Interviewer: What is the target?

Designer: A ClpA/ClpB-like protein from Dinghuibacter, possibly just one domain of it. The site is a patch of helices and neighboring loops.

Interviewer: Here is the target: MPNPFSARAKEVLSFASEEAIRLDDHTLDTEHLLLGLIRQGNNYALTSFRHAHIDLDKLWKEAESASLLRGHSRRKPDLRLPLSRTATKVLERAEREARSLQSALIEPEHLVLALLRHKRNRAARILEQFSLGYEEFLRNLR

And the starting binder, 65 residues long: MSERERELVRRFEEIMEEVRSNEEAYAEARRFYAIAREEGLYGEEVLRELRAYLVIAQARLNAQQ

Backbone model:
């Protein structure tokens, strides 16, 4: 099976790519994964965020601001739009998180677990500002 | 979804099950996405599906380097 991503997770990835292009970025990075997650709109990761009382409008603004601060607005995005090294690692780790939870498919919540496991990425730092860590998020997925 | 859209997706999924390397997977994802964009006859859902595969294939290719 060449692609174990669920339909919802694929939408998150596609929306993340669209957001990186909209923000005139040269790479798809972890903050764009957050934007894609919110834009997808119907997944257990967002349900968990809401249960944790995370303000999704504020989360969106933080993720959007992180992209804009890189100063790429005057350059045209590469149609190929390469993944950052960090985003690549997150996608690799999401498969391991799904297997650890005995899921047949990689779901949006596994992307968030991967973000939170490797704390040295922008999305994880943003989520930490909202007081969300790996163990708390994992408990909230119940 | 139109019959044409279903046929493109079906052909793409069949080929993606047969790829034997991350390089081949990336090349096929790029090819199908380019076809869909160039023809302009495919809806947003089909374009999003193909773009998701492109992102995934790129991630896997990057990871092996």
């Amino acid at each position: 099976m060449p692609n174990p991503f669920s339909a919802r997770a694929k939408e998150v990835l596609s929306f993340a790519s669209e957001e990186a292009i909209r923000l005139d970025d040269h790479t798809l990075d972890t903050e764009h994964l957050l934007l894609g997650l919110i834009r997808q709109g119907n997944n257990y990761a967002l349900t968990s965020f809401r249960h944790a009382h995370i303000d999704l409008d504020k989360l969106w603004k933080e993720a959007e601001s992180a992209s804009l601060l890189r100063g790429h607005s005057r350059r045209k995005p590469d149609l190929r739009l390469p993944l950052s090294r960090t985003a690549t690692k997150v996608l690799e780790r999401a498969e391991r998180e799904a297997r650890s939870l005995q899921s047949a498919l990689i779901e949006p919540e596994h992307l968030v677990l991967a973000l939170l496991r490797h704390k040295r990425n922008r999305a994880a730092r943003i989520l930490e500002q909202f007081s969300l860590g790996y163990e708390e998020f994992l408990r909230n997925l119940r | 979804m139109s019959e044409r859209e279903r046929e493109l997706v079906r052909r793409f999924e069949e080929i993606m099950e047969e790829v034997r390397s991350n390089e081949e997977a990336y090349a096929e994802a790029r090819r199908f996405y380019a076809i869909a964009r160039e023809e302009g006859l495919y809806g947003e859902e089909v374009l999003r599906e193909l773009r998701a595969y492109l992102v995934i294939a790129q991630a896997r290719l990057n990871a092996q380097q």

How do they meet?

Designer: The binder's third helix lies across a nonpolar patch formed by target F5, L13, L28, L83 and L91, with K10 and E18 alongside. All structures and binding effects here are predictions and may be mistaken.

Interviewer: Binder Y53 packs and hydrogen-bonds with target K10, while Q58 rests on target P82 and L83, bonding to L83's backbone. What do Y53S and Q58L do to affinity?

Designer: They lower predicted affinity sharply. Serine loses K10, and leucine keeps the packing but has no side-chain group for hydrogen bonding. Either loss could be responsible.

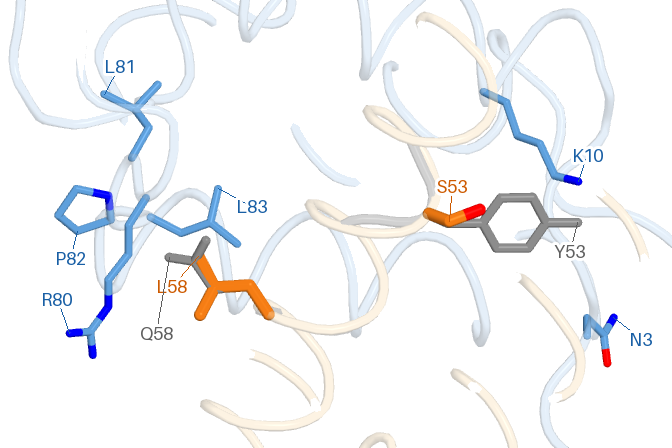
Y53S and Q58L near target K10, P82 and L83, with old side chains gray, new ones orange and target residues blue. These views use one predicted model apiece and draw its polar contacts as dashes; a bond that most other predictions lack is treated as absent in the text.

Interviewer: Binder A29 has no steady contact, and R51 lies against target S14, S17 and E18, hydrogen-bonding to S17. Is A29S with R51H an improvement?

Designer: Yes, a predicted improvement, and the best design so far. S29 makes no steady contact and H51 keeps only S14, but in the binder's second helix, E23 gains a salt bridge to target R80 and Y26 packs against it. That may explain the gain, though neither change can be credited alone.

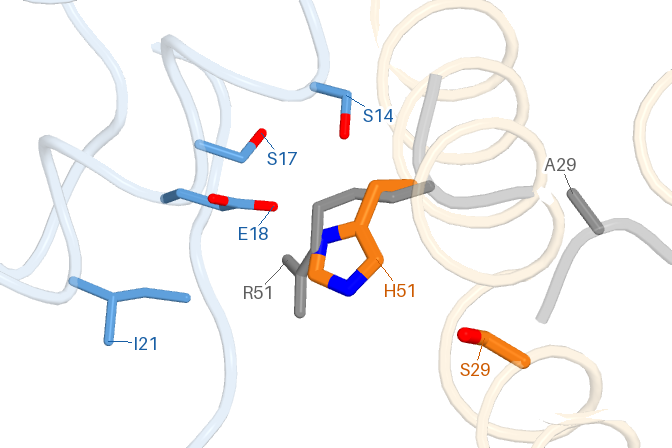
A29S and R51H, with target S14, S17 and E18.

Interviewer: How do you rate Y26R, replacing that ring against target R80?

Designer: Very harmful, by prediction. Arginine still touches R80, but binder E23 loses its salt bridge and N62 a bond to target L83's backbone. A positive charge probably suits R80's surroundings less than tyrosine does.

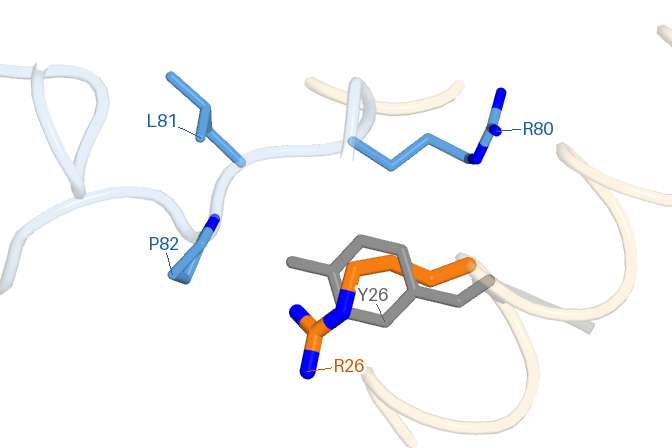
Y26R beside target R80, L81 and P82.

Interviewer: Binder Y53 holds target K10, and V55 sits on target L13, L28 and L83. What do Y53M and V55K do to the interaction?

Designer: They loosen it greatly in the model, leaving no reliable pose. Putting a charge among three leucines is probably costly, but tyrosine's hydroxyl goes too.

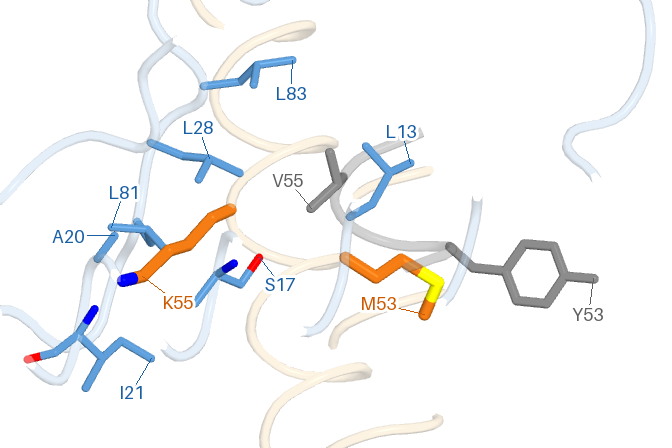
Y53M and V55K overlaid on the earlier pose, with target L13, L28 and L83.

Interviewer: Take Y53 at target K10 again, and binder A59, which touches target L91. Is Y53F with A59R predicted to bind more strongly?

Designer: No, far more weakly, and its placement is uncertain. Phenylalanine lacks the hydroxyl, and arginine may be too bulky for alanine's spot.

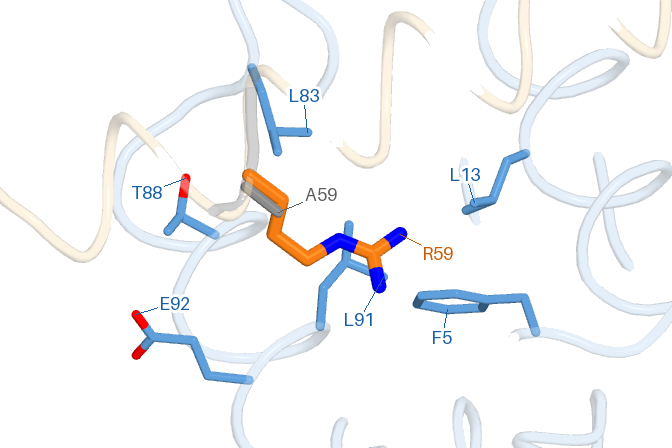
A59R overlaid on the earlier pose, near target T88, L91 and E92.

Interviewer: Binder Q58 currently hydrogen-bonds to the backbone of target L81 and L83. What does Q58N do?

Designer: It lowers predicted affinity. Asparagine only grazes those residues. It offers the same amide on a side chain one carbon shorter, so reach seems to matter.

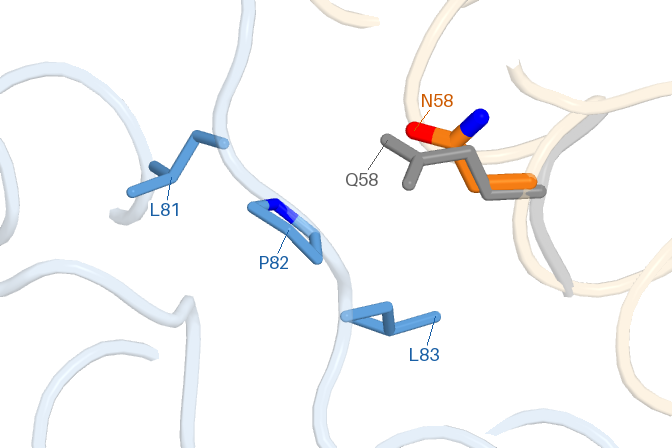
Q58N beside target L81, P82 and L83.

Interviewer: Binder Y26 leans on target R80, and H51 on target S14. Does Y26F with H51L improve things?

Designer: No, it's a large predicted step backward. L51 touches S14 and S17, but F26 has no steady contact, and binder E23 loses its salt bridge. Tyrosine's hydroxyl may help seat the second helix, though this mutant doesn't isolate it.

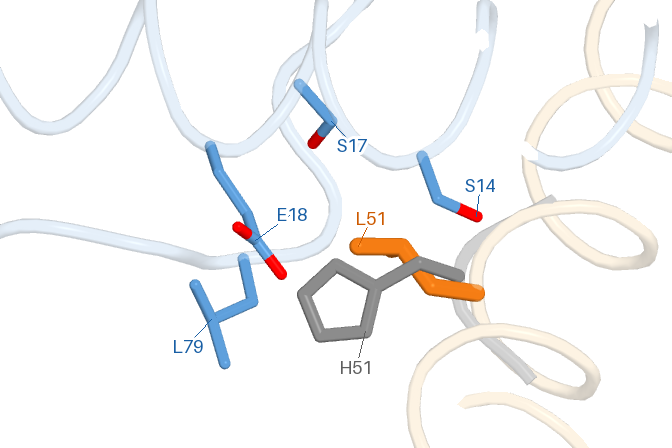
H51L near target S14, S17 and E18.

Interviewer: Binder E23 pairs with target R80. R48 packs on target S14 and F15, with a backbone hydrogen bond to S14. Your rating for E23M with R48Q?

Designer: Most likely very harmful, and no dependable pose emerges. Methionine cannot form the salt bridge, and glutamine may cover F15 less well.

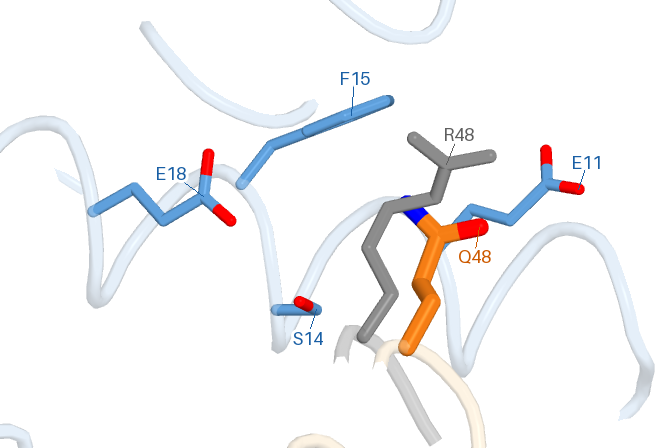
R48Q near target S14, F15 and E18.

Interviewer: With binder R48 on target S14 and F15, and E49 paired with target K10, what happens with R48V and E49K?

Designer: The predicted interaction loosens greatly and the pose is different. V48 lands on target F5, L91 and E95, while K49 just brushes target T88. Lysine would repel K10 in the old pose, which may contribute.

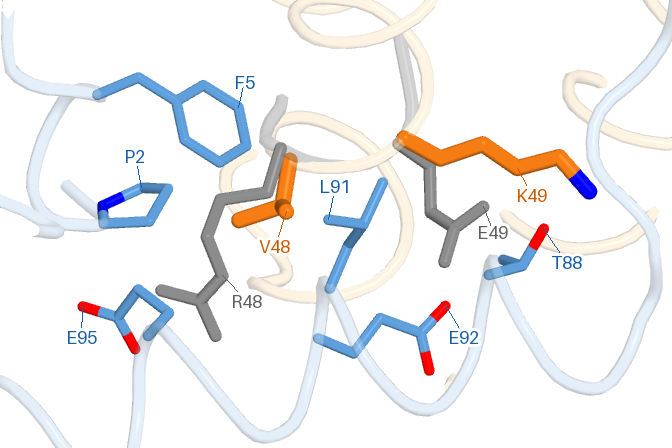
R48V and E49K, with the old binder overlaid on the new pose near target F5, T88, L91 and E95.

Interviewer: Binder E17 and Y42 have no steady contacts, and E23 pairs with target R80. Is the E17R, E23D and Y42T mutant expected to bind more strongly?

Designer: Yes, it appears to, and it becomes the best design so far. D23 keeps the salt bridge, while R17 and T42 stay clear of the target. Binder Y26 gains a hydrogen bond to target L81's backbone as Q58 loses its own. The shorter acid may seat the helix better, but the three changes can't be separated.

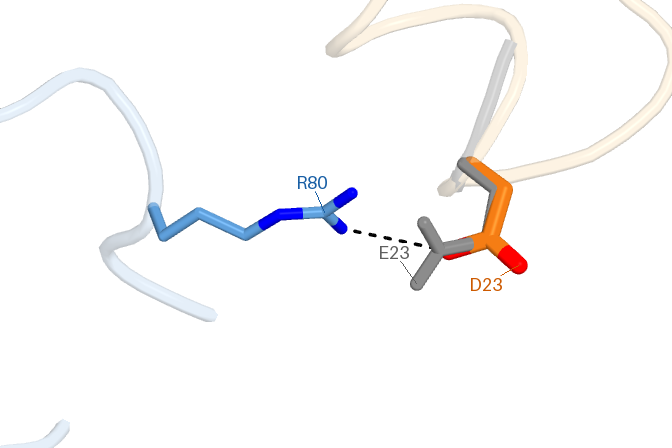
E23D beside target R80.

Interviewer: Binder H51 now only skims target S14 and S17. What does going back with H51R do?

Designer: It raises predicted affinity, so we carry it forward. Arginine packs on target S14 and E18 and forms a salt bridge with E18, probably thanks to its length and charge. This suggests the earlier gain didn't come from histidine itself.

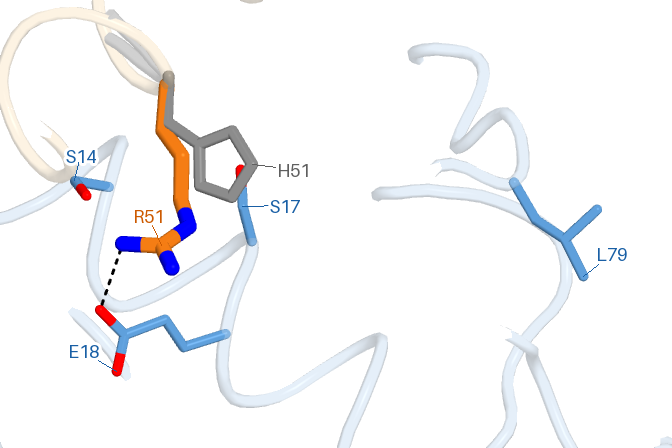
H51R near target S14, S17 and E18.

Interviewer: Binder Y26 holds target R80 and L81, while E49 and A52 both contact target K10. Is Y26N with E49A and A52E an improvement?

Designer: No, it's predicted to be far worse, and the pose shifts. N26 hardly reaches R80, A49 loses K10, and E52 lies on target S14 instead. Binder D23's salt bridge also goes. Weakening two anchors together probably lets the binder slide.

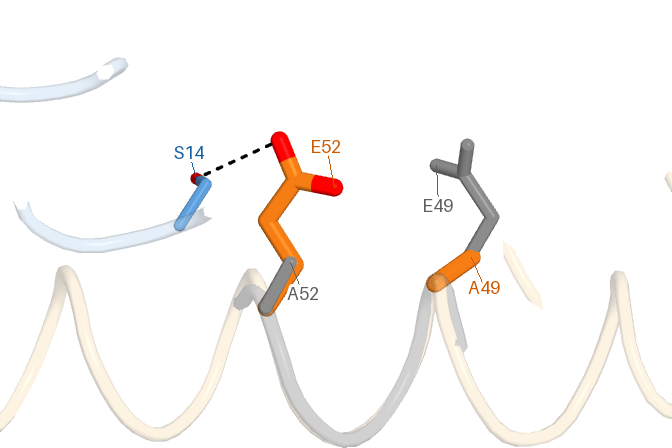
E49A and A52E near target S14, with the old binder overlaid on the new pose.

Interviewer: Binder L47 has no steady contact, R48 sits on target S14 and F15, and I56 on target F5 and L13. How do L47I, R48K and I56V rate?

Designer: Very harmful in the prediction, conservative as they are. I47 stays off the target and K48 keeps arginine's contacts, but V56 loses L13. That lost packing is a plausible cause, though the contacts may not explain so large a drop.

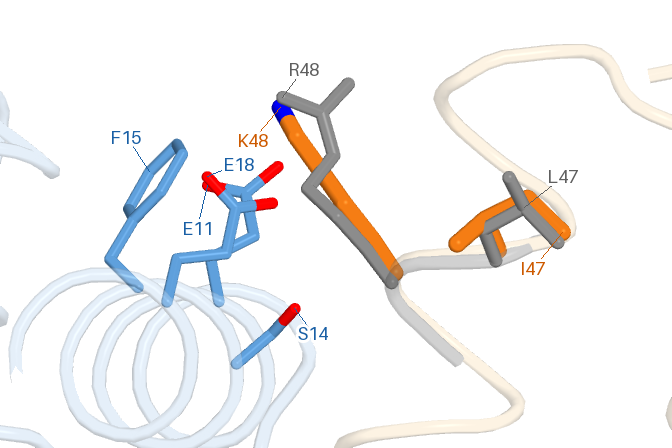
L47I and R48K, with target S14, F15 and E18.

Interviewer: Binder R51 pairs with target E18, and I56 covers target F5 and L13. What do R51Y and I56Y do to the interaction?

Designer: They loosen it greatly in the model, and the pose shifts. Y51 spreads from target L13 to R80, and Y56 moves to target P4 and E95. Both make new hydrogen bonds, but the E18 salt bridge goes, as does the hold of binder D23 and Y26 on R80. The rings may not fit the original arrangement.

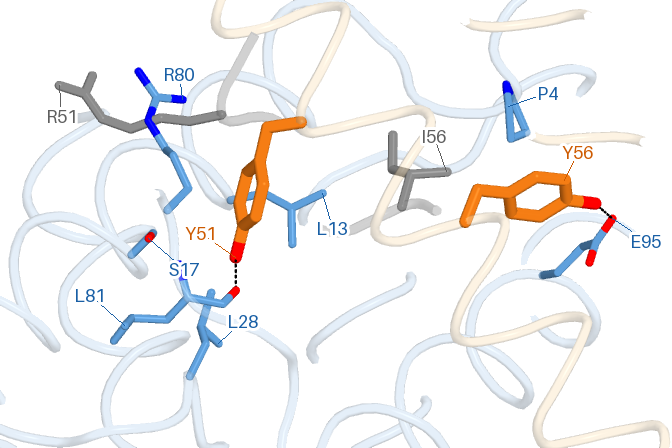
R51Y and I56Y among target P4, L13, R80 and E95.

Interviewer: Binder N22 lightly touches target R80, and A59 rests on target L91. Does N22R with A59R bind more strongly?

Designer: No, it's predicted to bind far more weakly, with no trustworthy pose. Both mutants containing A59R behave this way, suggesting crowding, though R22 could also repel R80.

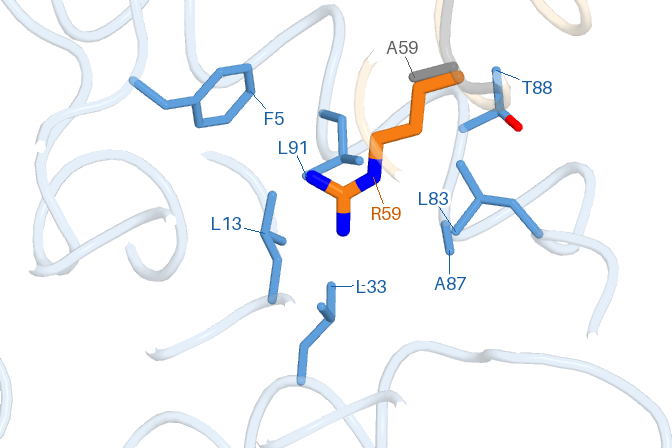
A59R overlaid on the earlier pose, near target L83, T88 and L91.

Interviewer: Binder N62 hydrogen-bonds to target T88 and L83's backbone. What does N62F do to affinity?

Designer: It lowers predicted affinity sharply. The ring packs on target R85 and T88 but makes neither bond, and binder Q58 loses its bond to L83 too. Packing apparently cannot replace that polar network.

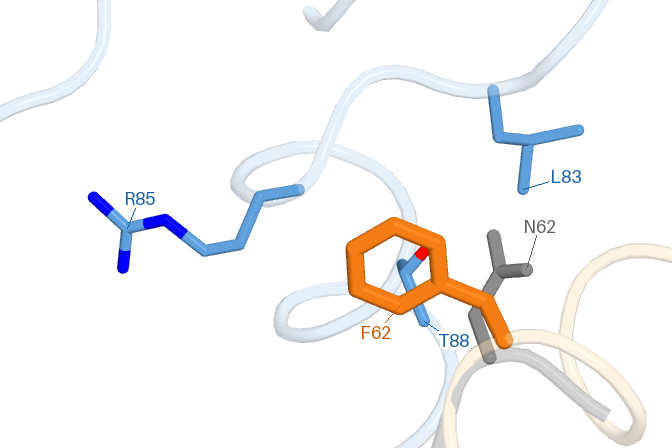
N62F beside target L83, R85 and T88.

Interviewer: Which design comes out best overall?

Designer: The one carrying E17R, E23D, A29S and Y42T, with R51 restored. It is predicted to bind far better than the start, with a confidently modelled interface.

Its sequence is: MSERERELVRRFEEIMREVRSNDEAYAESRRFYAIAREEGLTGEEVLRELRAYLVIAQARLNAQQ

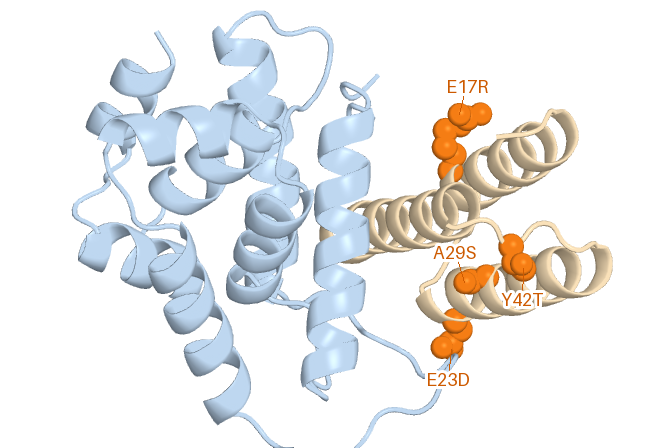
The final complex, with the target pale blue, the binder pale orange and side chains that differ from the start as orange spheres.

Interviewer: So what does this target want from a binder?

Designer: The predictions favor a nonpolar center, with binder V55 and I56 on target F5 and the leucines, and a small A59 against target L91. Around it, they favor binder R48 on target S14 and F15, R51 pairing with target E18, and E49 and Y53 holding target K10. Along the target's loop, they favor the amides of binder Q58 and N62 bonding to L83's backbone, an acid at binder 23 for R80, and tyrosine at 26 for R80 and L81.

They disfavor shortening Q58, putting a ring at 62, or adding positive charge at 26. Mutants with charge or bulk in the center also fare poorly, though that evidence comes from combined changes.